# Substitutions in a nanobody against a Pseudomonas CPCC domain

A valine wedged between a proline and a cysteine marks this site on a cysteine-rich CPCC domain-containing protein from Pseudomonas. The binder is a nanobody (VHH). All structures and binding verdicts here are computed, not measured.

Target sequence: MILCIHCQVPPELRRQPDGDLVMWICPVCNNRGEATPSEARALSSWQLVNDADLPPHTCRAKTPPRFFISAAKWGSRCAGCDFVDHGYATIEGARAGWARATR

Starting nanobody: EVQLVESGGGLVQPGGSLRLSCAASDYPLSTLYVGWYRQAPGKGREFVAAITVSGTLHYADSVKGRFTISRDNSKNTVYLQMNSLRAEDTAVYYCAAILPGPYPKKYWGQGTQVTVSS

This is the structural model for those sequences.
Amino acid sequence: MILCIHCQVPPELRRQPDGDLVMWICPVCNNRGEATPSEARALSSWQLVNDADLPPHTCRAKTPPRFFISAAKWGSRCAGCDFVDHGYATIEGARAGWARATR
Amino acid sequence: EVQLVESGGGLVQPGGSLRLSCAASDYPLSTLYVGWYRQAPGKGREFVAAITVSGTLHYADSVKGRFTISRDNSKNTVYLQMNSLRAEDTAVYYCAAILPGPYPKKYWGQGTQVTVSS
């Protein structure tokens, strides 16, 4: 099981109360994958947001991306500065946006 | 600032047991995620076990069924009971406490040596 990249702790699998959706979430910082009916996708999306191979931000802090969802869209932010890139339908989109912003 | 002190390490034969302690004097551990990590010579630090604020327990697959994590809030101490020890468990064991939140702060103890050898 891939640990939360920010906390180095195991994630927890959470099921929404009234539905089929599951997600992996860090119990410490709420870093999370996609809420989805597919357990395979829940796991793969968790791996995508905890990918140590993504380049760090170009600011002086050089932190890995912190992915988030807001208003049903994915985004990324830097923990060390005010950078935010939001508006993506998928985690893969937000990852590509982060990669473009860190070049 | 959270200061953590590990104790209980030592030399033990294979199949033996040890109990590690992680005590804090200046912050309630019941409000923190508390975990044990270990580092063998020439290897990176790896996750062993943890207890969350809510009391959920996590274990690495390599220690499941042999190690037990627990918390005693009256002593502000987290324990790792290690049974059926193997040579591969030889490492420096570190306690970590993490303040939950969007930008969590992690605090480490100085470590305690566990050596499993005949």
């Amino acid at each position: 099981m891939i640990l939360c990249i920010h906390c180095q702790v195991p994630p927890e699998l959470r099921r929404q109360p009234d539905g089929d959706l599951v997600m992996w979430i860090c119990p410490v910082c709420n870093n999370r994958g996609e809420a989805t009916p597919s357990e395979a996708r829940a796991l793969s999306s968790w791996q995508l947001v905890n990918d140590a191979d993504l380049p760090p931000h170009t600011c002086r802090a050089k932190t890995p991306p912190r992915f988030f969802i807001s208003a049903a869209k994915w985004g990324s932010r830097c923990a060390g500065c005010d950078f935010v890139d939001h508006g993506y339908a998928t985690i893969e989109g937000a990852r590509a946006g982060w990669a473009r912003a860190t070049r | 600032e959270v200061q953590l002190v590990e104790s209980g390490g030592g030399l033990v034969q294979p199949g033996g047991s040890l109990r590690l302690s992680c005590a804090a004097s200046d912050y309630p551990l019941s409000t923190l995620y508390v975990g044990w990590y270990r580092q063998a010579p020439g290897k990176g630090r790896e996750f062993v076990a943890a207890i969350t604020v809510s009391g959920t327990l996590h274990y690495a697959d390599s220690v499941k069924g042999r190690f037990t994590i627990s918390r005693d809030n009256s002593k502000n101490t987290v324990y790792l009971q290690m049974n059926s020890l193997r040579a591969e468990d030889t490492a420096v064991y570190y306690c970590a406490a993490i303040l939950p939140g969007p930008y969590p702060k992690k605090y480490w103890g100085q470590g305690t040596q566990v050596t499993v050898s005949s």

Numbering is sequential along each chain, not by an antibody scheme. That valine is the target's Val28, and the site also includes the loop stretch from Cys7 to Pro10 and the strand residue Glu12. Every substitution is in the nanobody, whose binding loops are CDR1, CDR2 and CDR3. Each mutant is made from and compared with the parent, meaning the best design so far.

## Mutant 1

Problem. Thr56 in CDR2 grazes target Glu12. True or false: p.Thr56Ile is predicted to favor binding.

Solution. False; it strongly disfavors predicted binding, and no reliable pose emerges. Isoleucine may sit poorly beside a carboxylate, but so slight an original contact does not explain the size of the loss.

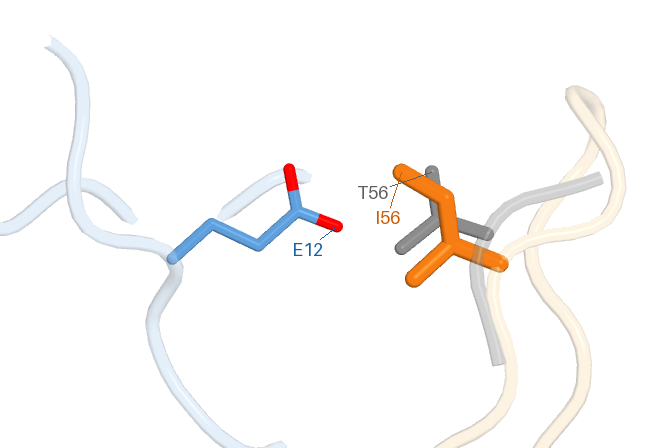
The p.Thr56Ile substitution near Glu12, with the old side chain gray, the new one orange and target residues blue. These views use one predicted model apiece and draw its polar contacts as dashes; the text follows the consensus of the predictions, so the two can differ.

## Mutant 2

Problem. Tyr33 in CDR1 rests against target Val9, Pro27 and Val28. How does p.Tyr33Arg compare with the parent in predicted affinity?

Solution. It falls far short, and the model cannot place it with confidence. A flexible, charged side chain is probably a poor replacement for a broad ring on this nonpolar patch.

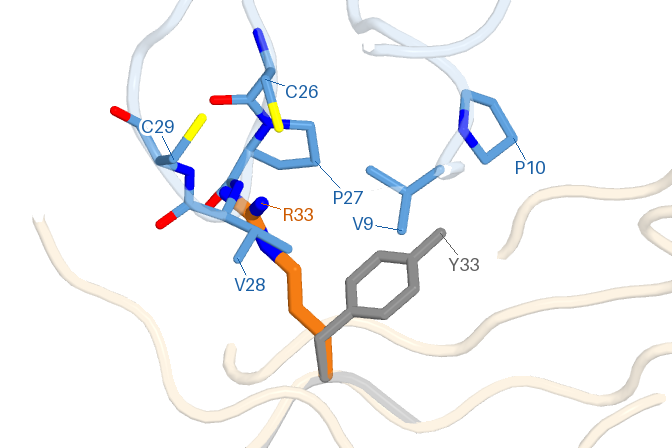
The p.Tyr33Arg mutant laid onto the parent's pose, near target Val9, Pro27 and Val28.

## Mutant 3

Problem. Leu99 in CDR3 only brushes target Val28. Would discarding p.Leu99Glu mean missing a better predicted binder?

Solution. Yes; it is predicted to bind better and becomes the parent. Glu99 still only brushes Val28, while the nanobody's Tyr103 gains packing on target Arg66 and its Tyr33 loses Pro27. The benefit may be indirect, through loop shape or overall charge.

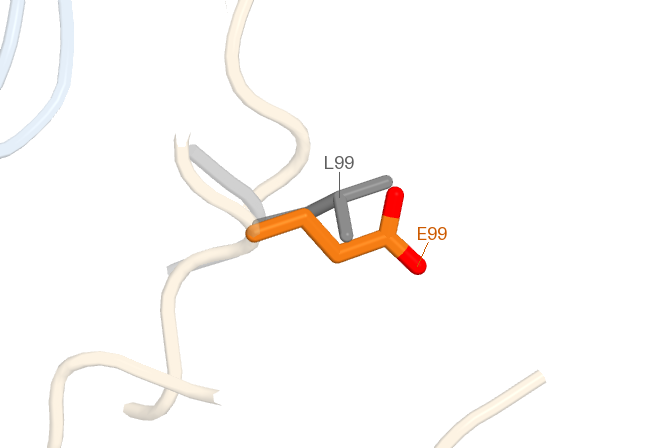
The p.Leu99Glu substitution, with no target residue close enough to draw.

## Mutant 4

Problem. Ile98 in CDR3 packs against target Val28. What is the net effect of p.Ile98Phe on predicted binding?

Solution. There is essentially none, so the parent stays. Phe98 reaches Val9 as well as Val28, and Tyr33 regains Pro27, but the nanobody's Lys106 loses its hydrogen bond to the target's Cys7 backbone. These changes may cancel.

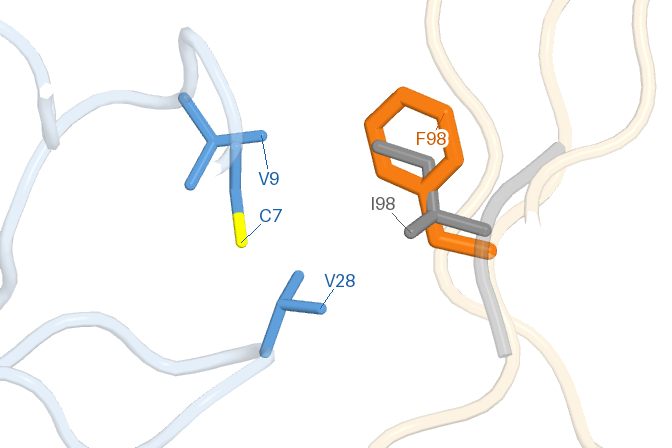
The p.Ile98Phe substitution beside target Cys7, Val9 and Val28.

## Mutant 5

Problem. In this parent, Tyr33 lies against target Val9 and Val28. True or false: p.Tyr33Gln is expected to favor binding.

Solution. False; predicted binding drops sharply, with no dependable pose. Glutamine is uncharged, so arginine's charge is unlikely to be the whole story. Loss of the tyrosine ring is the plausible shared cause.

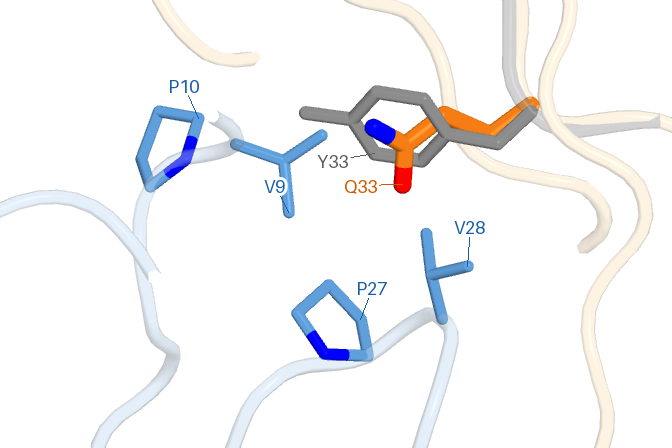
The p.Tyr33Gln mutant laid onto the parent's pose, near target Val9, Pro27 and Val28.

## Mutant 6

Problem. In CDR3, Glu99 skims target Val28, and Gly101 makes a backbone-to-backbone hydrogen bond with it. How does p.Glu99Arg + p.Gly101Ser compare with the parent?

Solution. It falls short in predicted affinity. Both contacts persist, but Tyr103 loses target Arg66. Reversing the charge or restricting the glycine's backbone could each disturb the loop, and this pair cannot separate the two.

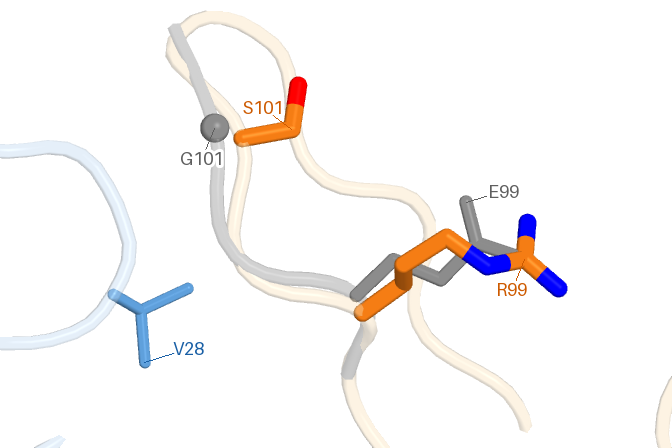
The p.Glu99Arg + p.Gly101Ser substitutions near target Val28.

## Mutant 7

Problem. Thr52 in CDR2 leans on target Pro27. Would setting aside p.Thr52Ser mean overlooking a better predicted binder?

Solution. Yes; modelled binding improves, and this is the new parent. Ser52 gives up Pro27 and just grazes Glu12, while Tyr33 now packs on Pro27 and Thr56 on Glu12. Removing a methyl group may let these neighbors settle closer to the target.

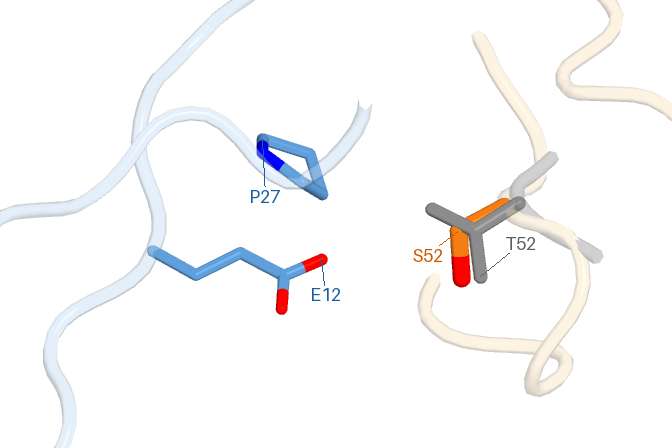
The p.Thr52Ser substitution near target Glu12 and Pro27.

## Mutant 8

Problem. Lys106 in CDR3 hydrogen-bonds to the backbone of target Cys7. What net effect does p.Lys106Tyr have on computed binding?

Solution. It brings a net loss. Tyr106 also bonds to that backbone, but the nanobody's Ile98 loses its packing on Val28. With isoleucine at 98, accommodating the ring may shift CDR3 unfavorably.

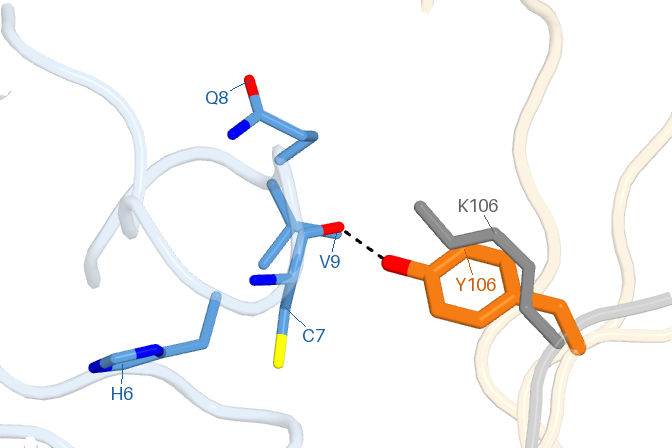
The p.Lys106Tyr substitution beside target His6, Cys7, Gln8 and Val9.

## Mutant 9

Problem. Thr56 now packs against target Glu12. True or false: p.Thr56Lys is predicted to favor binding.

Solution. False; predicted binding is about the same, and the parent stays. Lys56 packs on Glu12 with no salt bridge evident, so a nearby opposite charge is no guarantee of a gain. The position may prefer a polar group, although isoleucine was tried in an earlier parent.

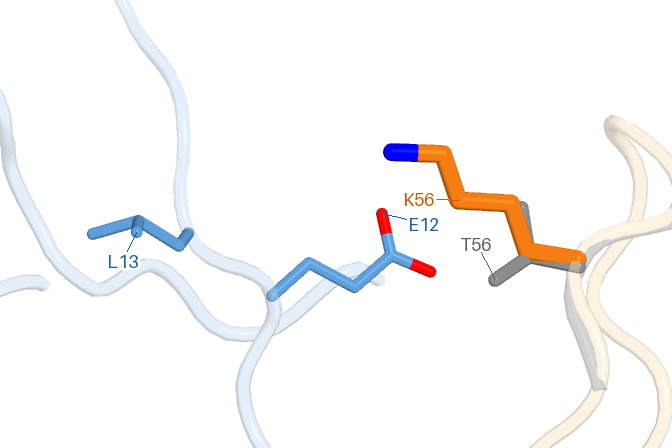
The p.Thr56Lys substitution near target Glu12 and Leu13.

## Mutant 10

Problem. Pro102 in CDR3 lightly touches target Cys29 and Arg66. How does the expected affinity of p.Pro102Asp compare with the parent's?

Solution. It is lower. Asp102 makes the same faint contacts, so they do not explain the decline. Proline may be useful for restraining the loop.

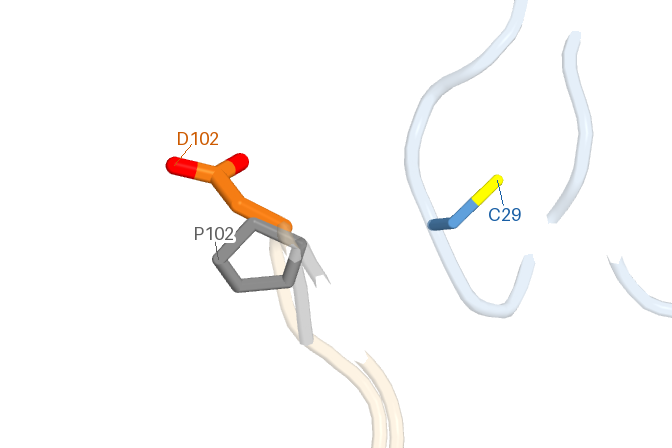
The p.Pro102Asp substitution near target Cys29.

## Mutant 11

Problem. Pro100 in CDR3 sits against target Val28. Would dropping p.Pro100Asn mean missing a better predicted binder?

Solution. No; predicted binding declines. Asn100 merely grazes Pro27 and Val28, and Ile98 also loses Val28, though the nanobody's Pro104 picks up Cys7. A rigid, nonpolar ring probably suits the valine better than a polar amide does.

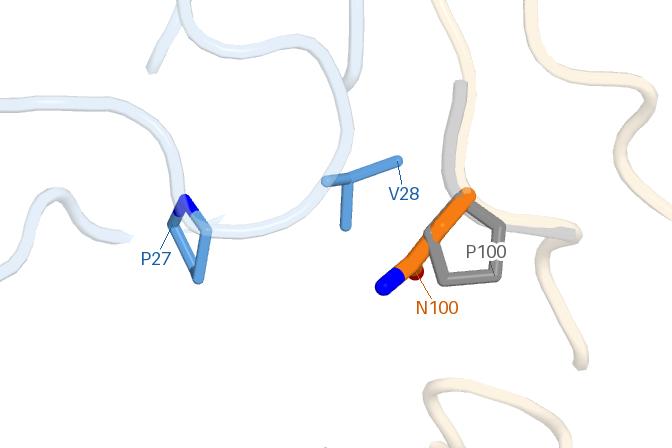
The p.Pro100Asn substitution beside target Pro27 and Val28.

## Mutant 12

Problem. Tyr33 covers target Val9, Pro27 and Val28, while Lys106 bonds to the Cys7 backbone. What is the net predicted effect of p.Tyr33Val + p.Lys106Val?

Solution. It is a large loss, with no trustworthy pose. Valine lacks both tyrosine's reach and lysine's hydrogen-bonding group, so either substitution could contribute.

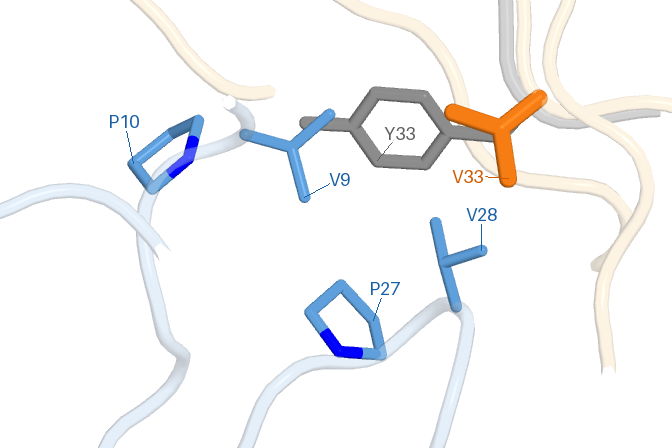
The p.Tyr33Val substitution of this double mutant, near target Val9, Pro27 and Val28.

## Mutant 13

Problem. Tyr33 has those same contacts, and Lys106 is left in place. True or false: p.Tyr33Val alone favors binding in the model.

Solution. False; predicted binding is far worse, again without a settled pose. This substitution is enough for a large loss, leaving Val106's effect unknown. Being nonpolar seems insufficient at 33, probably because valine is too short to span the patch.

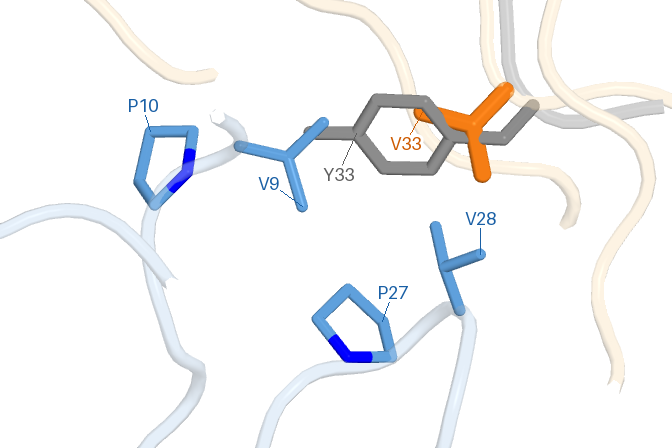
The single p.Tyr33Val substitution near target Val9, Pro27 and Val28.

## Mutant 14

Problem. Ile98 packs against target Val28, and Lys106 bonds to the Cys7 backbone. How does p.Ile98Phe + p.Lys106Tyr compare with the parent?

Solution. It outperforms the parent in predicted affinity and replaces it. Phe98 contacts Val9 and Val28, Tyr106 packs on Cys7 without the hydrogen bond, and Tyr103 loses target Ala79.

Separately, Phe98 is neutral in an earlier parent and Tyr106 is unfavorable in this one. They appear to complement each other: Phe98 keeps the Val28 contact that Ile98 loses alongside Tyr106, and Tyr106 offers packing where Lys106 loses its bond alongside Phe98.

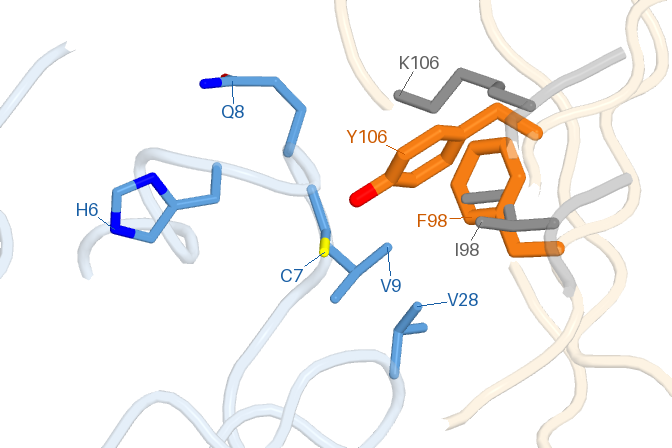
The p.Ile98Phe + p.Lys106Tyr substitutions beside target Cys7, Val9 and Val28.

## Mutant 15

Problem. His58 in CDR2 packs against target Pro10 and Glu12 and hydrogen-bonds to Glu12. Would passing over p.His58Leu mean missing a better predicted binder?

Solution. No; modelled binding falls steeply. Leu58 holds no steady contact with the target, and Thr56 loses Glu12 too. Lacking both a flat ring and a hydrogen-bond donor, leucine probably leaves this edge of the interface loose.

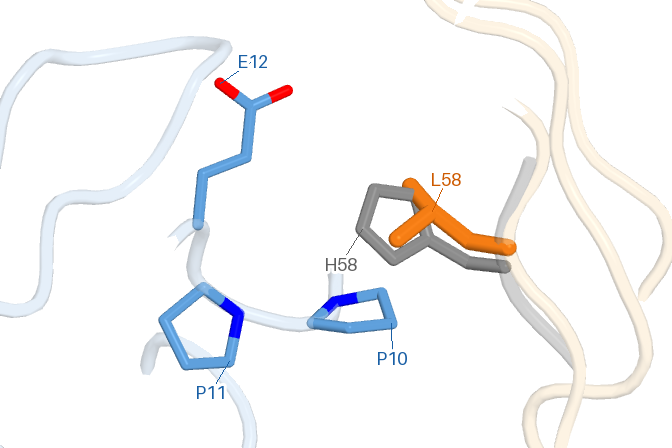
The p.His58Leu substitution near target Pro10, Pro11 and Glu12.

## Mutant 16

Problem. The backbone of Gly101 bonds to that of target Val28. What is the net effect of p.Gly101Asn on expected binding?

Solution. It causes a large loss. The bond survives, and Thr56, over in CDR2, loses Glu12, which hardly accounts for so much. A side chain at 101 may strain the loop or tilt the nanobody, an idea also consistent with the Ser101 double mutant.

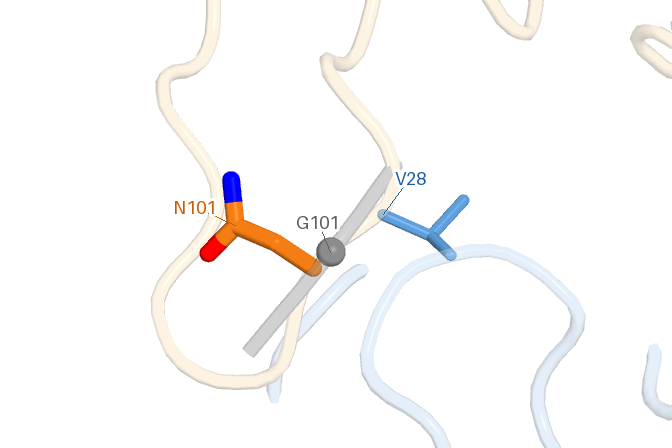
The p.Gly101Asn substitution beside target Val28.

## Mutant 17

Problem. His58 touches target Pro10 and both packs against and bonds to Glu12. True or false: p.His58Tyr is predicted to favor binding.

Solution. False; it disfavors predicted binding, though less than leucine does. Tyr58 keeps Pro10, but both it and Thr56 lose Glu12. An aromatic ring seems to suit the proline, while histidine's compact shape probably positions a donor better for the glutamate.

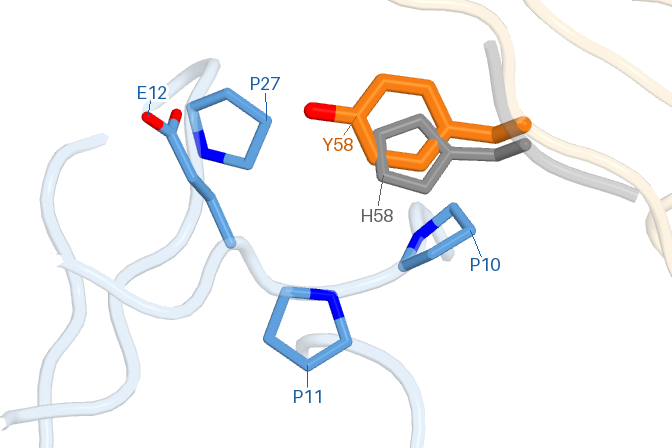
The p.His58Tyr substitution near target Pro10, Glu12 and Pro27.

## Mutant 18

Problem. Tyr33 lies on target Val9, Pro27 and Val28, and Pro104 in CDR3 on Val28 and Cys29. How does p.Tyr33Phe + p.Pro104Phe compare with the parent?

Solution. Its predicted affinity is far lower, and no convincing pose is found. The cause could be the missing hydroxyl at 33, the bulk and lost rigidity at 104, or both. The pair does not show that tyrosine's hydroxyl is required.

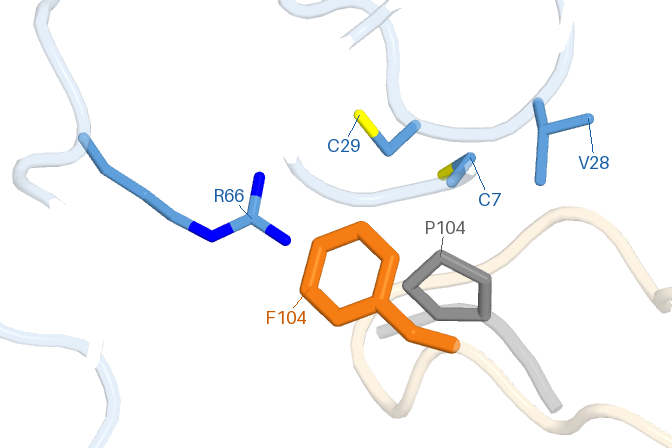
The p.Pro104Phe substitution near target Cys7, Val28, Cys29 and Arg66, with the double mutant laid onto the parent's pose.

## Mutant 19

Problem. Pro104 nestles against target Val28 and Cys29. Would leaving out p.Pro104Lys mean missing a better predicted binder?

Solution. No; computed binding is much worse, and the pose is uncertain. Changing 104 alone can therefore do serious damage. Proline probably provides a compact fit and a fixed backbone that neither lysine nor phenylalanine reproduces.

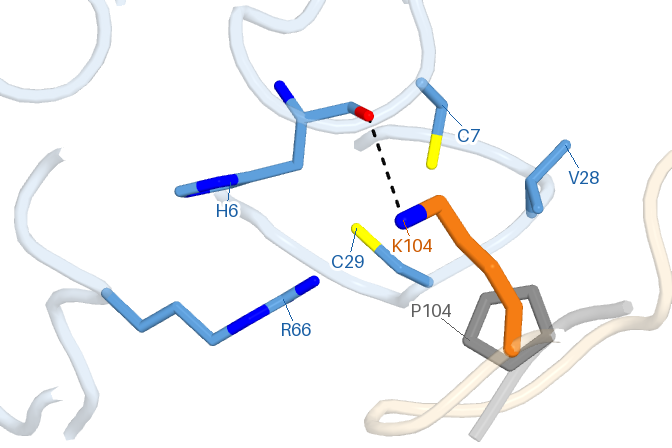
The p.Pro104Lys substitution near target Cys7, Val28, Cys29 and Arg66.

## The resulting design

The best design is mutant 14, carrying p.Thr52Ser + p.Ile98Phe + p.Leu99Glu + p.Lys106Tyr. It is predicted to bind far better than the starting nanobody, with moderate confidence in its interface.

Final nanobody: EVQLVESGGGLVQPGGSLRLSCAASDYPLSTLYVGWYRQAPGKGREFVAAISVSGTLHYADSVKGRFTISRDNSKNTVYLQMNSLRAEDTAVYYCAAFEPGPYPKYYWGQGTQVTVSS

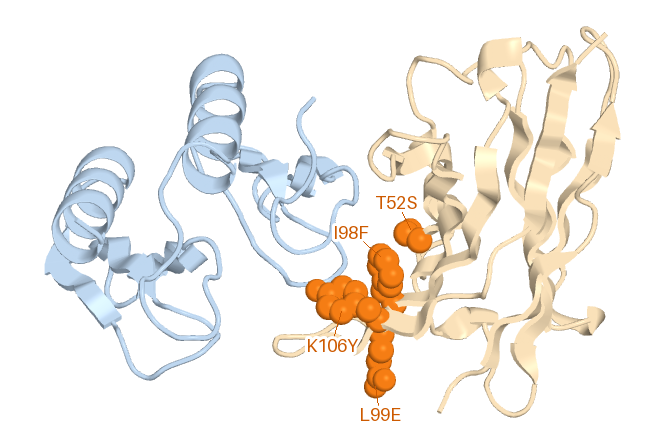
The whole final complex, with the target pale blue, the nanobody pale orange and the side chains that differ from the start as orange spheres.

## What this target wants from a binder

The predictions favor rings against the nonpolar patch formed by target Val9, Pro27, Val28 and Cys29. Nanobody Tyr33 spans much of it, Pro100 and Pro104 close around Val28, and Gly101 bonds to that valine's backbone. Phe98 and Tyr106 are favored as a pair, extending the packing across Val9 and Cys7.

At target Pro10 and Glu12, the predictions favor His58, which combines a flat ring with a well-placed hydrogen bond, supported by a small serine at 52 and threonine or lysine at 56. Glutamate is preferred to leucine at 99 despite little direct contact. In the nanobody's framework, Tyr37 bonds to the target's Gln8 backbone and Phe47 packs on Pro10, though neither is tested by substitution.

The predictions argue against short or flexible polar side chains at 33, isoleucine at 56, leucine or tyrosine at 58, and Tyr106 without Phe98. They also favor leaving the Pro100, Gly101, Pro102 and Pro104 of CDR3 intact, probably because these shape the loop that meets Val28.